User: The target is a bacterial DUF2249 domain-containing protein: MGVRADRPAALTSVTPRHLTLDVRGMEPPEPLERVLETIGDFRPGDTLRLVIDCEPRPLFRILAQNGYAWRVDPGTSSRFEITIGVRDDAGEPQR

The starting binder is a nanobody, numbered sequentially rather than by an antibody scheme: EVQLVESGGGVVQPGGSLRLSCVASRIRYRLFPVAWYRQTPGNQRDWLATIPLARAPKYADSVKGRFTVSRDNAKNTVYLQMNSLRPEDTALYYCRDEVFDYWGQGTLVTVSS

Co-folded model of the target and the binder:
């Protein structure tokens, strides 16, 4: 009866997703809708690189309220690239 | 048109339970950041609970321990489980999308002996 040992049931091996969404040329509110559709099922480790030419201030408030973190960088071909992921302490406050 | 739809309201005796549902009519829209409110005649809508996208739910003190909010992402449905119901819980119950400010039409809950 030669079968390889299975992985422990308490551990899962899920590869993080690293997605890109370019919303340039979209009319409001579509960029916000597309971001929310994309990140809504994110697990810790998943990221979205958002390519955008306008600073999306309403998005930041929504992200903070919903347990996400982000970093704004200058884009290579856009004015901004924003990296979005699940915040480390989404369930509880930490210092 | 896109609209949130509440269901599950009804008449129940004190101490009973009900589960309310909130669902969107369109597949593209996801109901992740949803809040529940209730309204009695002559009063403002009272916030009860919020379920964010990636954070634990939050509850008003008046319902903490009795009400539980949850979601099923595969069905785009948010639930409000209401236990240990009291006559003062009699109200019209609404769900609200906290991002785009969409409201449902409400579902009536009546708690009476």
């Amino acid at each position: 009866m030669g079968v390889r040992a299975d992985r422990p049931a308490a551990l899962t091996s899920v590869t993080p997703r690293h997605l890109t969404l370019d919303v340039r040329g979209m009319e409001p509110p579509e960029p916000l809708e597309r971001v929310l559709e994309t990140i809504g099922d994110f697990r810790p480790g998943d990221t979205l690189r958002l390519v955008i030419d306008c600073e999306p201030r309403p998005l930041f408030r929504i992200l903070a309220q919903n347990g996400y973190a982000w970093r704004v960088d200058p884009g290579t071909s856009s004015r901004f690239e924003i990296t979005i992921g699940v915040r480390d302490d989404a369930g509880e406050p930490q210092r | 048109e896109v609209q949130l739809v509440e269901s599950g309201g009804g008449v129940v005796q004190p101490g009973g339970s009900l589960r309310l549902s909130c669902v969107a009519s369109r597949i593209r829209y996801r109901l992740f950041p949803v809040a529940w409110y209730r309204q009695t005649p002559g009063n403002q809508r009272d916030w009860l609970a919020t379920i964010p996208l990636a954070r634990a739910p939050k509850y008003a003190d008046s319902v903490k321990g009795r009400f539980t909010v949850s979601r099923d992402n595969a069905k785009n449905t948010v639930y409000l489980q209401m236990n240990s119901l009291r006559p003062e819980d009699t109200a019209l119950y609404y769900c609200r999308d906290e991002v785009f400010d969409y409201w449902g039409q409400g579902t009536l809950v009546t708690v009476s002996s």

Where do they meet?

Model: Every structure and outcome here is computed, not measured. The nanobody covers a mainly helical surface, with acidic E37 on one side, hydrophobic L32, L36 and I62 nearby, and a helix ending at N66 that leads into G67 and Y68. Each round is compared with the template, the best design so far, and all replacements are in the binder.

User: What happens with L to S at position 53, A to S at 54 and F to Y at 100?

Model: In CDR2, L53 and A54 hydrogen-bond through their backbones to the target's N66 and touch its Y68. In CDR3, F100 rests on the target's P29, L32 and E33. The modelled interface deteriorates sharply, leaving no reliable pose. Added hydroxyls may suit these contacts poorly, but their effects cannot be separated.

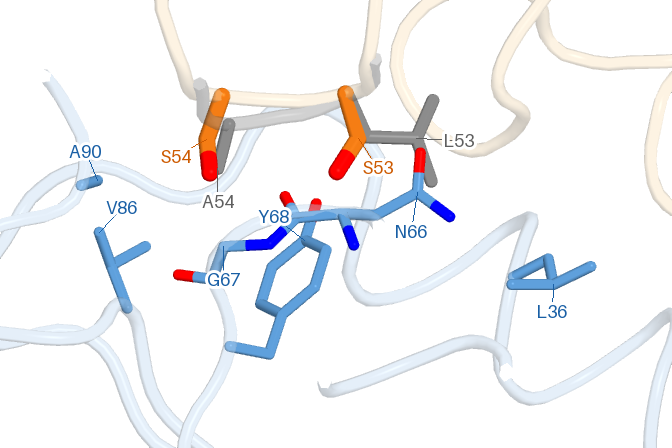
Serines 53 and 54 overlaid on the template's pose near target N66 and Y68, with old side chains gray, new ones orange and target residues blue. Each close-up shows one of several predicted models, with close polar atoms joined by dashes; the text goes by what most predictions agree on, which may be fewer bonds.

User: And A to V at position 54 alone?

Model: A54 lies against the target's G67 and Y68. The variant scores below the template and cannot be placed confidently. Branched valine may fit this particular loop arrangement awkwardly.

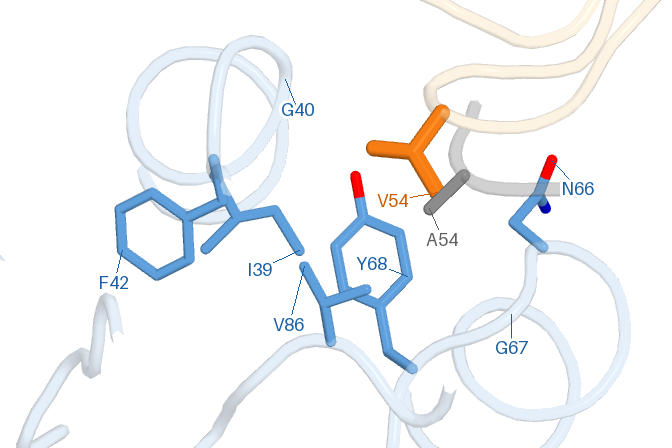
A to V at position 54, beside target N66, G67 and Y68.

User: How about L to P at position 53, A to G at 54 and F to V at 100?

Model: The first two hold the target's N66, while F100 covers its L32. Predicted affinity decreases greatly, and the pose is uncertain. Proline lacks a backbone NH, glycine loosens a loop and valine covers less surface, so any could contribute.

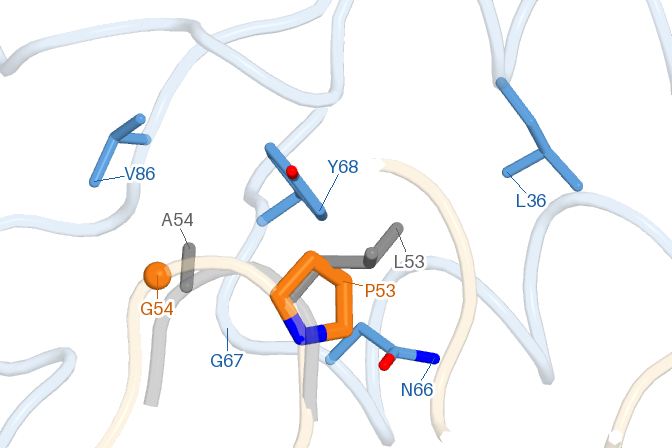
Proline 53 and glycine 54 overlaid on the template's pose near target N66 and Y68.

User: R to Y at position 30, F to Y at 32 and F to R at 100?

Model: In CDR1, R30 grazes the target's E37 and D41, and F32 touches its G40; F100 sits on its L32. The variant is far less likely to bind, by the model, with no dependable pose. Making both phenylalanine positions more polar may be costly.

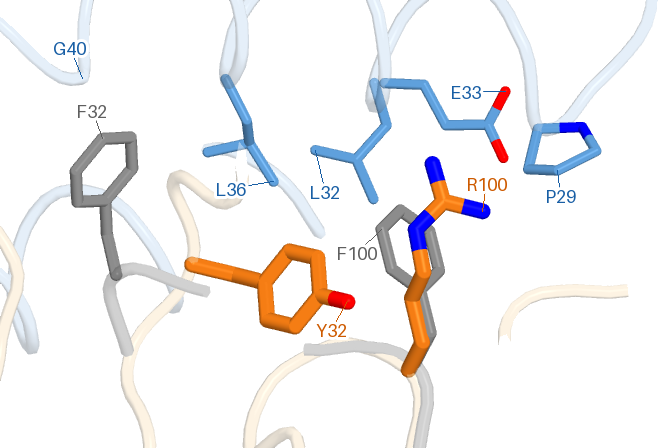
Tyrosine 32 and arginine 100 overlaid on the template's pose near target L32, E33 and G40.

User: What of R to A at position 26, P to M at 33 and L to R at 53?

Model: R26 has no lasting target contact, while P33 and L53 both touch the target's N66. The modelled interface improves greatly, and this becomes the template.

The pose shifts. M33 touches the target's Q65 and gains a backbone hydrogen bond to N66. R53 keeps its bond to N66 and adds one to the G40 backbone. The binder's F32 now reaches I39, N66 and Y68, although A54 leaves G67 and Y68, and V99 leaves the target's L32. The added bonds and better-seated ring plausibly explain the gain, but no single replacement can be credited.

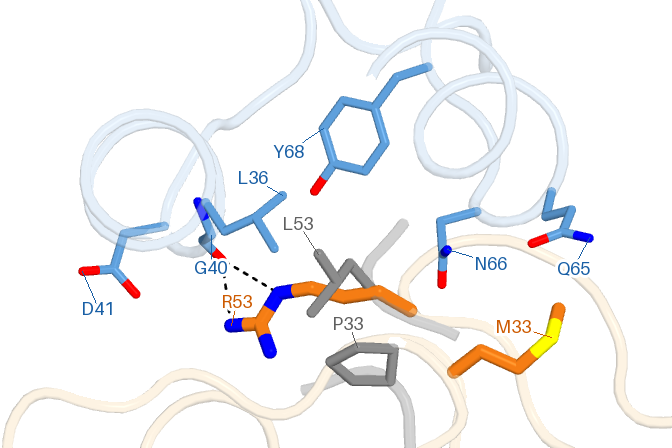
P to M at position 33 and L to R at 53, near target G40, Q65 and N66.

User: What does R to N at position 28 do?

Model: R28 forms a salt bridge with the target's E37. The variant scores far below the template. Short, neutral asparagine only brushes E37, suggesting that the charge pairing matters.

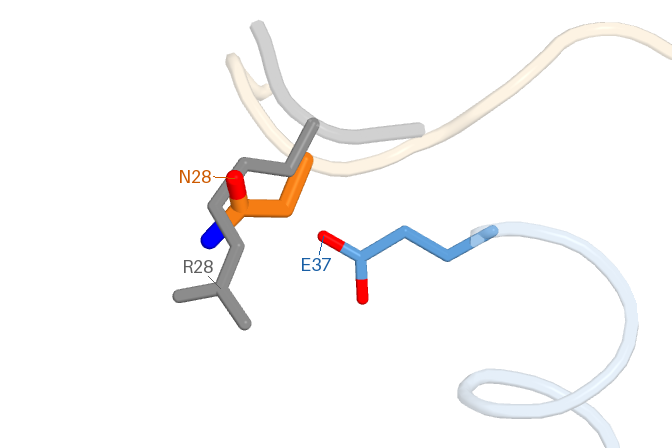
R to N at position 28, beside target E37.

User: Suppose it is R to K at position 28, R to A at 53 and A to G at 54?

Model: R28 pairs with the target's E37, R53 links its G40 and N66, and A54 bonds to the N66 backbone. Predicted affinity decreases steeply, and no clear pose emerges. Lysine keeps the charge, but alanine cannot replace arginine's reach to G40, which is one possible cause.

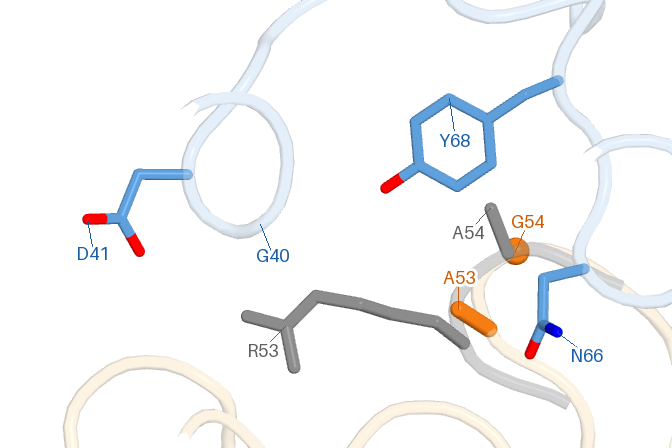
Alanine 53 and glycine 54 overlaid on the template's pose near target G40 and N66.

User: R to L at position 28, F to M at 32 and P to A at 52?

Model: R28 holds the target's E37, F32 nestles among its L36, I39, G40, N66 and Y68, and P52 touches N66. The modelled interface deteriorates badly, without a trustworthy pose. A charge, an aromatic ring and a backbone restraint disappear together, so the cause is unresolved.

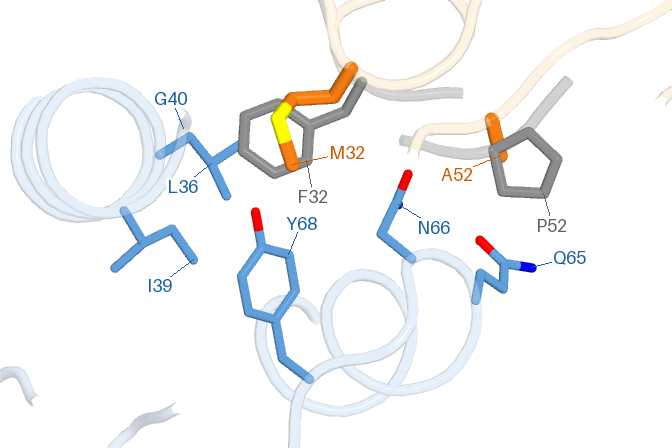
F to M at position 32 and P to A at 52, near target L36, I39 and N66.

User: And R to N at position 30, R to Y at 53 and V to F at 99?

Model: In this template, R30 makes a salt bridge with the target's D41, R53 bonds to its G40 backbone, and V99 touches its I62. By the model, the variant is much less likely to bind, and its placement is unsure. Removing positive charge near an acidic surface may hurt, as may the added bulk.

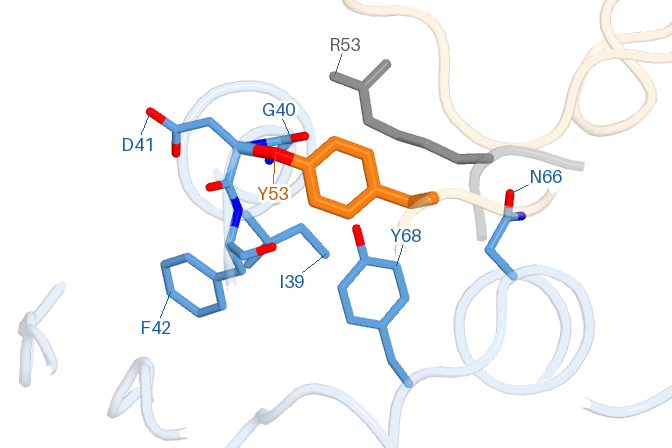
R to Y at position 53, near target G40, D41 and N66.

User: What about R to E at position 28, F to L at 32 and M to E at 33?

Model: R28 pairs with the target's E37, F32 fills the patch around its I39, and M33 meets its Q65 and N66. This scores far below the template, with no convincing pose. Glutamate at 28 would probably repel E37, though the other replacements may also cost.

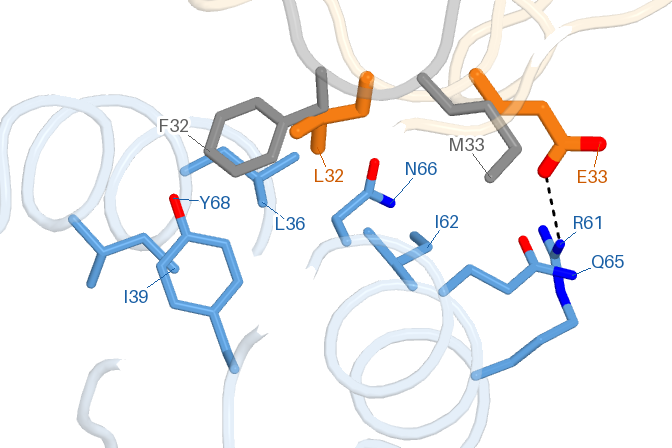
F to L at position 32 and M to E at 33, near target I39, Q65 and N66.

User: R to K at position 30, M to Q at 33 and A to V at 54?

Model: R30 pairs with the target's D41, M33 touches its Q65, and both M33 and A54 bond to its N66. Predicted affinity increases, and the replacements carry forward.

K30 keeps the salt bridge, touches G40 and hydrogen-bonds to the E37 backbone. Q33 keeps the N66 bond but leaves Q65, and R28 lies less closely against E37. V54 retains its backbone bond and reaches G67 and Y68. Valine alone scored below the starting design, so either the shifted pose accommodates it or the other replacements outweigh it.

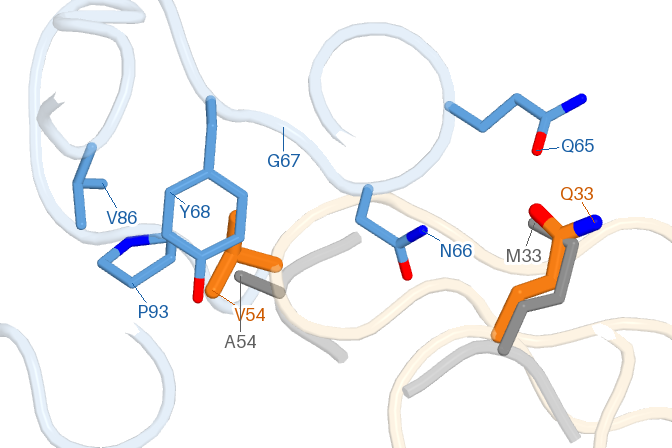
M to Q at position 33 and A to V at 54, near target Q65, N66 and Y68.

User: Then K to R at position 30, Q to F at 33 and V to A at 54?

Model: K30 engages the target's E37 and D41, Q33 bonds to its N66, and V54 covers G67 and Y68. The modelled interface deteriorates markedly, and the pose becomes unreliable. This is the previous template except for phenylalanine at 33, so that bulky ring is the likely problem.

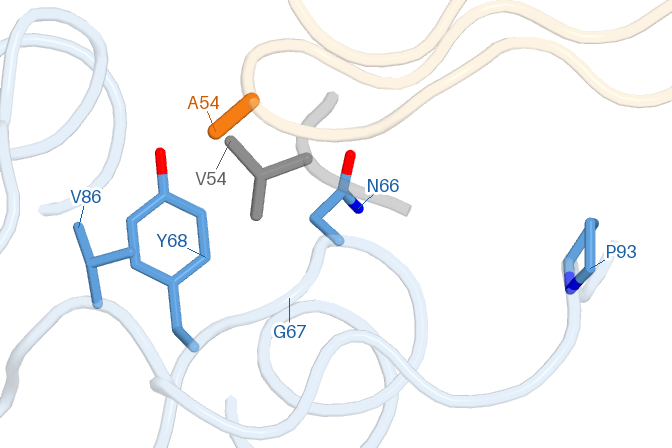
V to A at position 54, beside target N66, G67 and Y68.

User: How do K to Y at position 30, P to S at 52 and V to Y at 54 fare?

Model: K30 pairs with the target's D41, while P52 and V54 meet its N66. The variant is less likely to bind, by the model. Y30 touches E37, G40 and D41 without lysine's polar bonds, S52 bonds to the Q65 backbone, and Y54 touches only G67. R28 settles against E37 again, but Q33 and position 54 lose their N66 bonds, and the binder's R55 leaves N66 and G67. That weaker hold around N66 may explain the result.

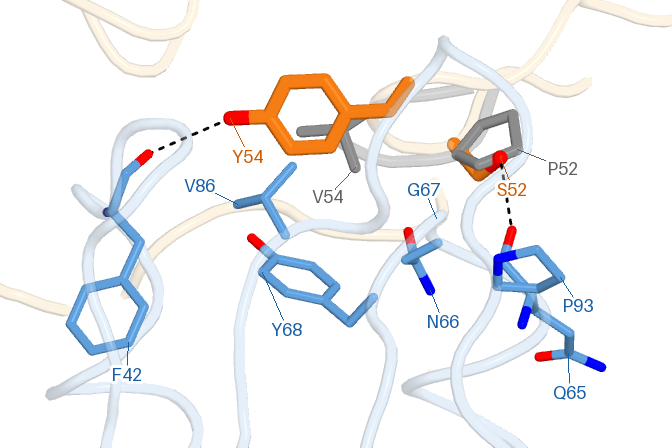
P to S at position 52 and V to Y at 54, near target Q65, N66 and G67.

User: F to V at position 32, P to N at 52 and F to Y at 100?

Model: F32 spans the target's L36, I39 and Y68, P52 touches its N66, and F100 rests on its L32 and E33. Predicted affinity decreases substantially, with no firm pose. Valine may underfill the space at 32, though it is not tested alone.

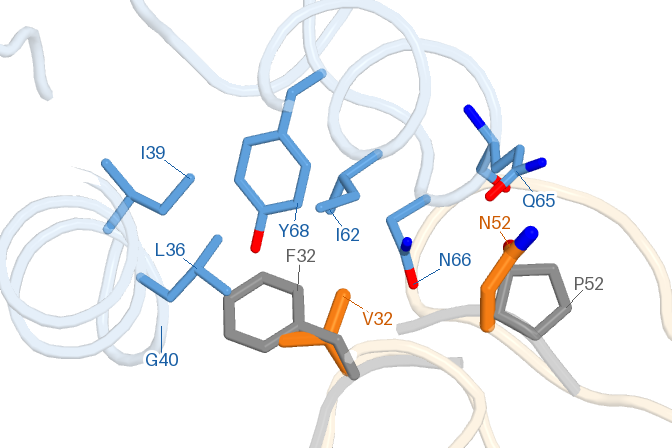
Valine 32 and asparagine 52 overlaid on the template's pose near target I39, N66 and Y68.

User: What about just V to L at position 99?

Model: V99 touches the target's I62. The variant scores below the template. Leucine still meets I62, while the binder's F100 trades the target's E33 for L36. The longer side chain may nudge CDR3 out of its preferred seat.

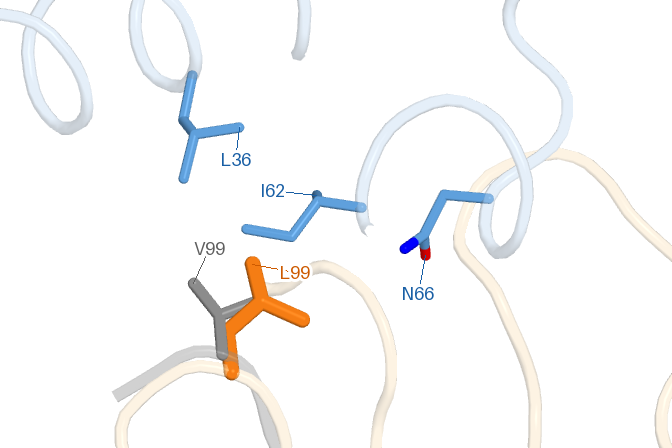
V to L at position 99, near target L36 and I62.

User: F to L at position 32, R to V at 53 and R to N at 55?

Model: F32 and R53 both meet the target's G40 and N66. R55 bonds to the target's A64 backbone and touches N66 and G67, close to the like-charged R87. The modelled interface deteriorates severely, and the pose is unresolved. Any relief from repulsion seems outweighed by the loss of a ring and side-chain hydrogen bonds.

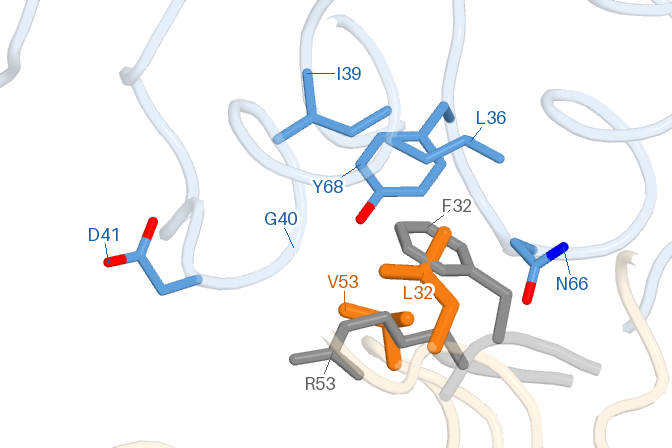
F to L at position 32 and R to V at 53, near target I39, G40 and N66.

User: And F to L at position 32 by itself?

Model: F32 contacts the target's L36, I39, G40, N66 and Y68. The variant is far less likely to bind, by the model, and has no credible pose. Being hydrophobic is apparently not enough here; the broad, flat ring probably supplies the fit.

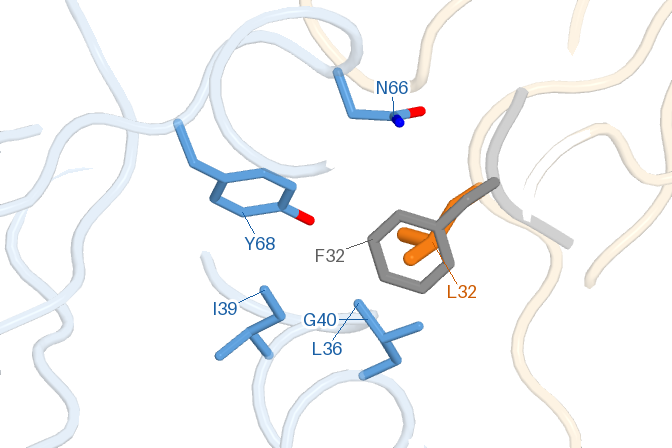
F to L at position 32, among target L36, I39 and Y68.

User: What does V to L at position 54 do?

Model: V54 bonds backbone to backbone with the target's N66 and touches G67 and Y68. Predicted affinity increases, making this the template. L54 keeps the bond and the Y68 contact, giving up G67 to reach the target's V86. Its extra length probably covers more hydrophobic surface without disturbing the backbone.

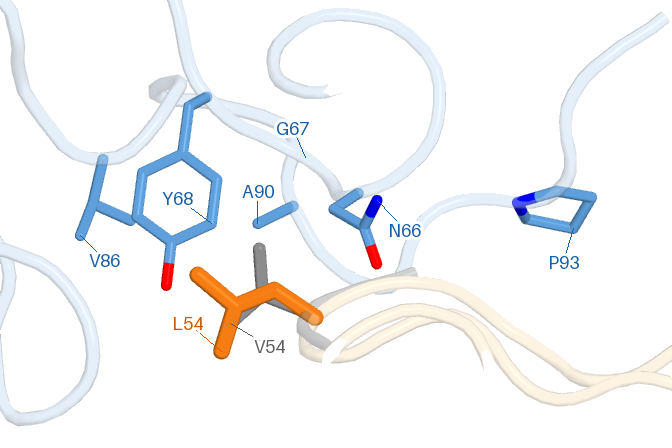
V to L at position 54, near target N66, Y68 and V86.

User: Which design is best overall, and what does this target want?

Model: It is that template, which carries A26, K30, Q33, R53 and L54, scores far above the start and has a confidently predicted interface: EVQLVESGGGVVQPGGSLRLSCVASAIRYKLFQVAWYRQTPGNQRDWLATIPRLRAPKYADSVKGRFTVSRDNAKNTVYLQMNSLRPEDTALYYCRDEVFDYWGQGTLVTVSS

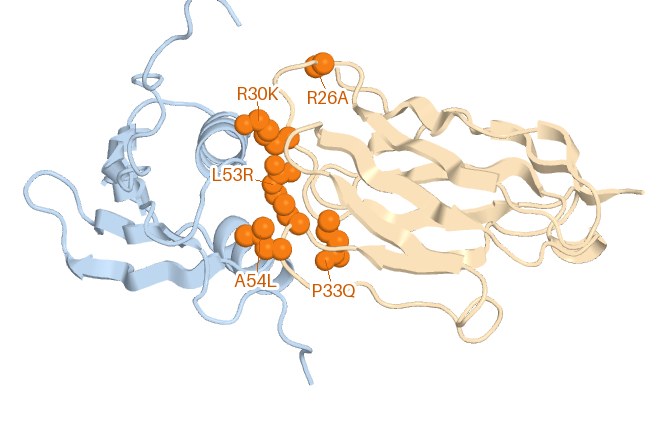
The final complex, with the target pale blue, the binder pale orange and side chains that differ from the start as orange spheres.

Single replacements give the clearest guidance. The predictions favor phenylalanine at binder position 32 against the target's L36, I39 and Y68, arginine at 28 opposite E37, leucine at 54 reaching Y68 and V86, and compact valine at 99 against I62.

They also favor backbone hydrogen bonds from binder positions 33, 53 and 54 to the target's N66. Combined replacements give less certain support to R53 bonding to the target's G40, K30 bonding to its E37, P52 beside its N66, and F100 on its L32 and E33.

The predictions argue against removing the ring at 32 or the positive charge at 28, enlarging 99, placing phenylalanine at 33, or loosening the hold on the target's N66.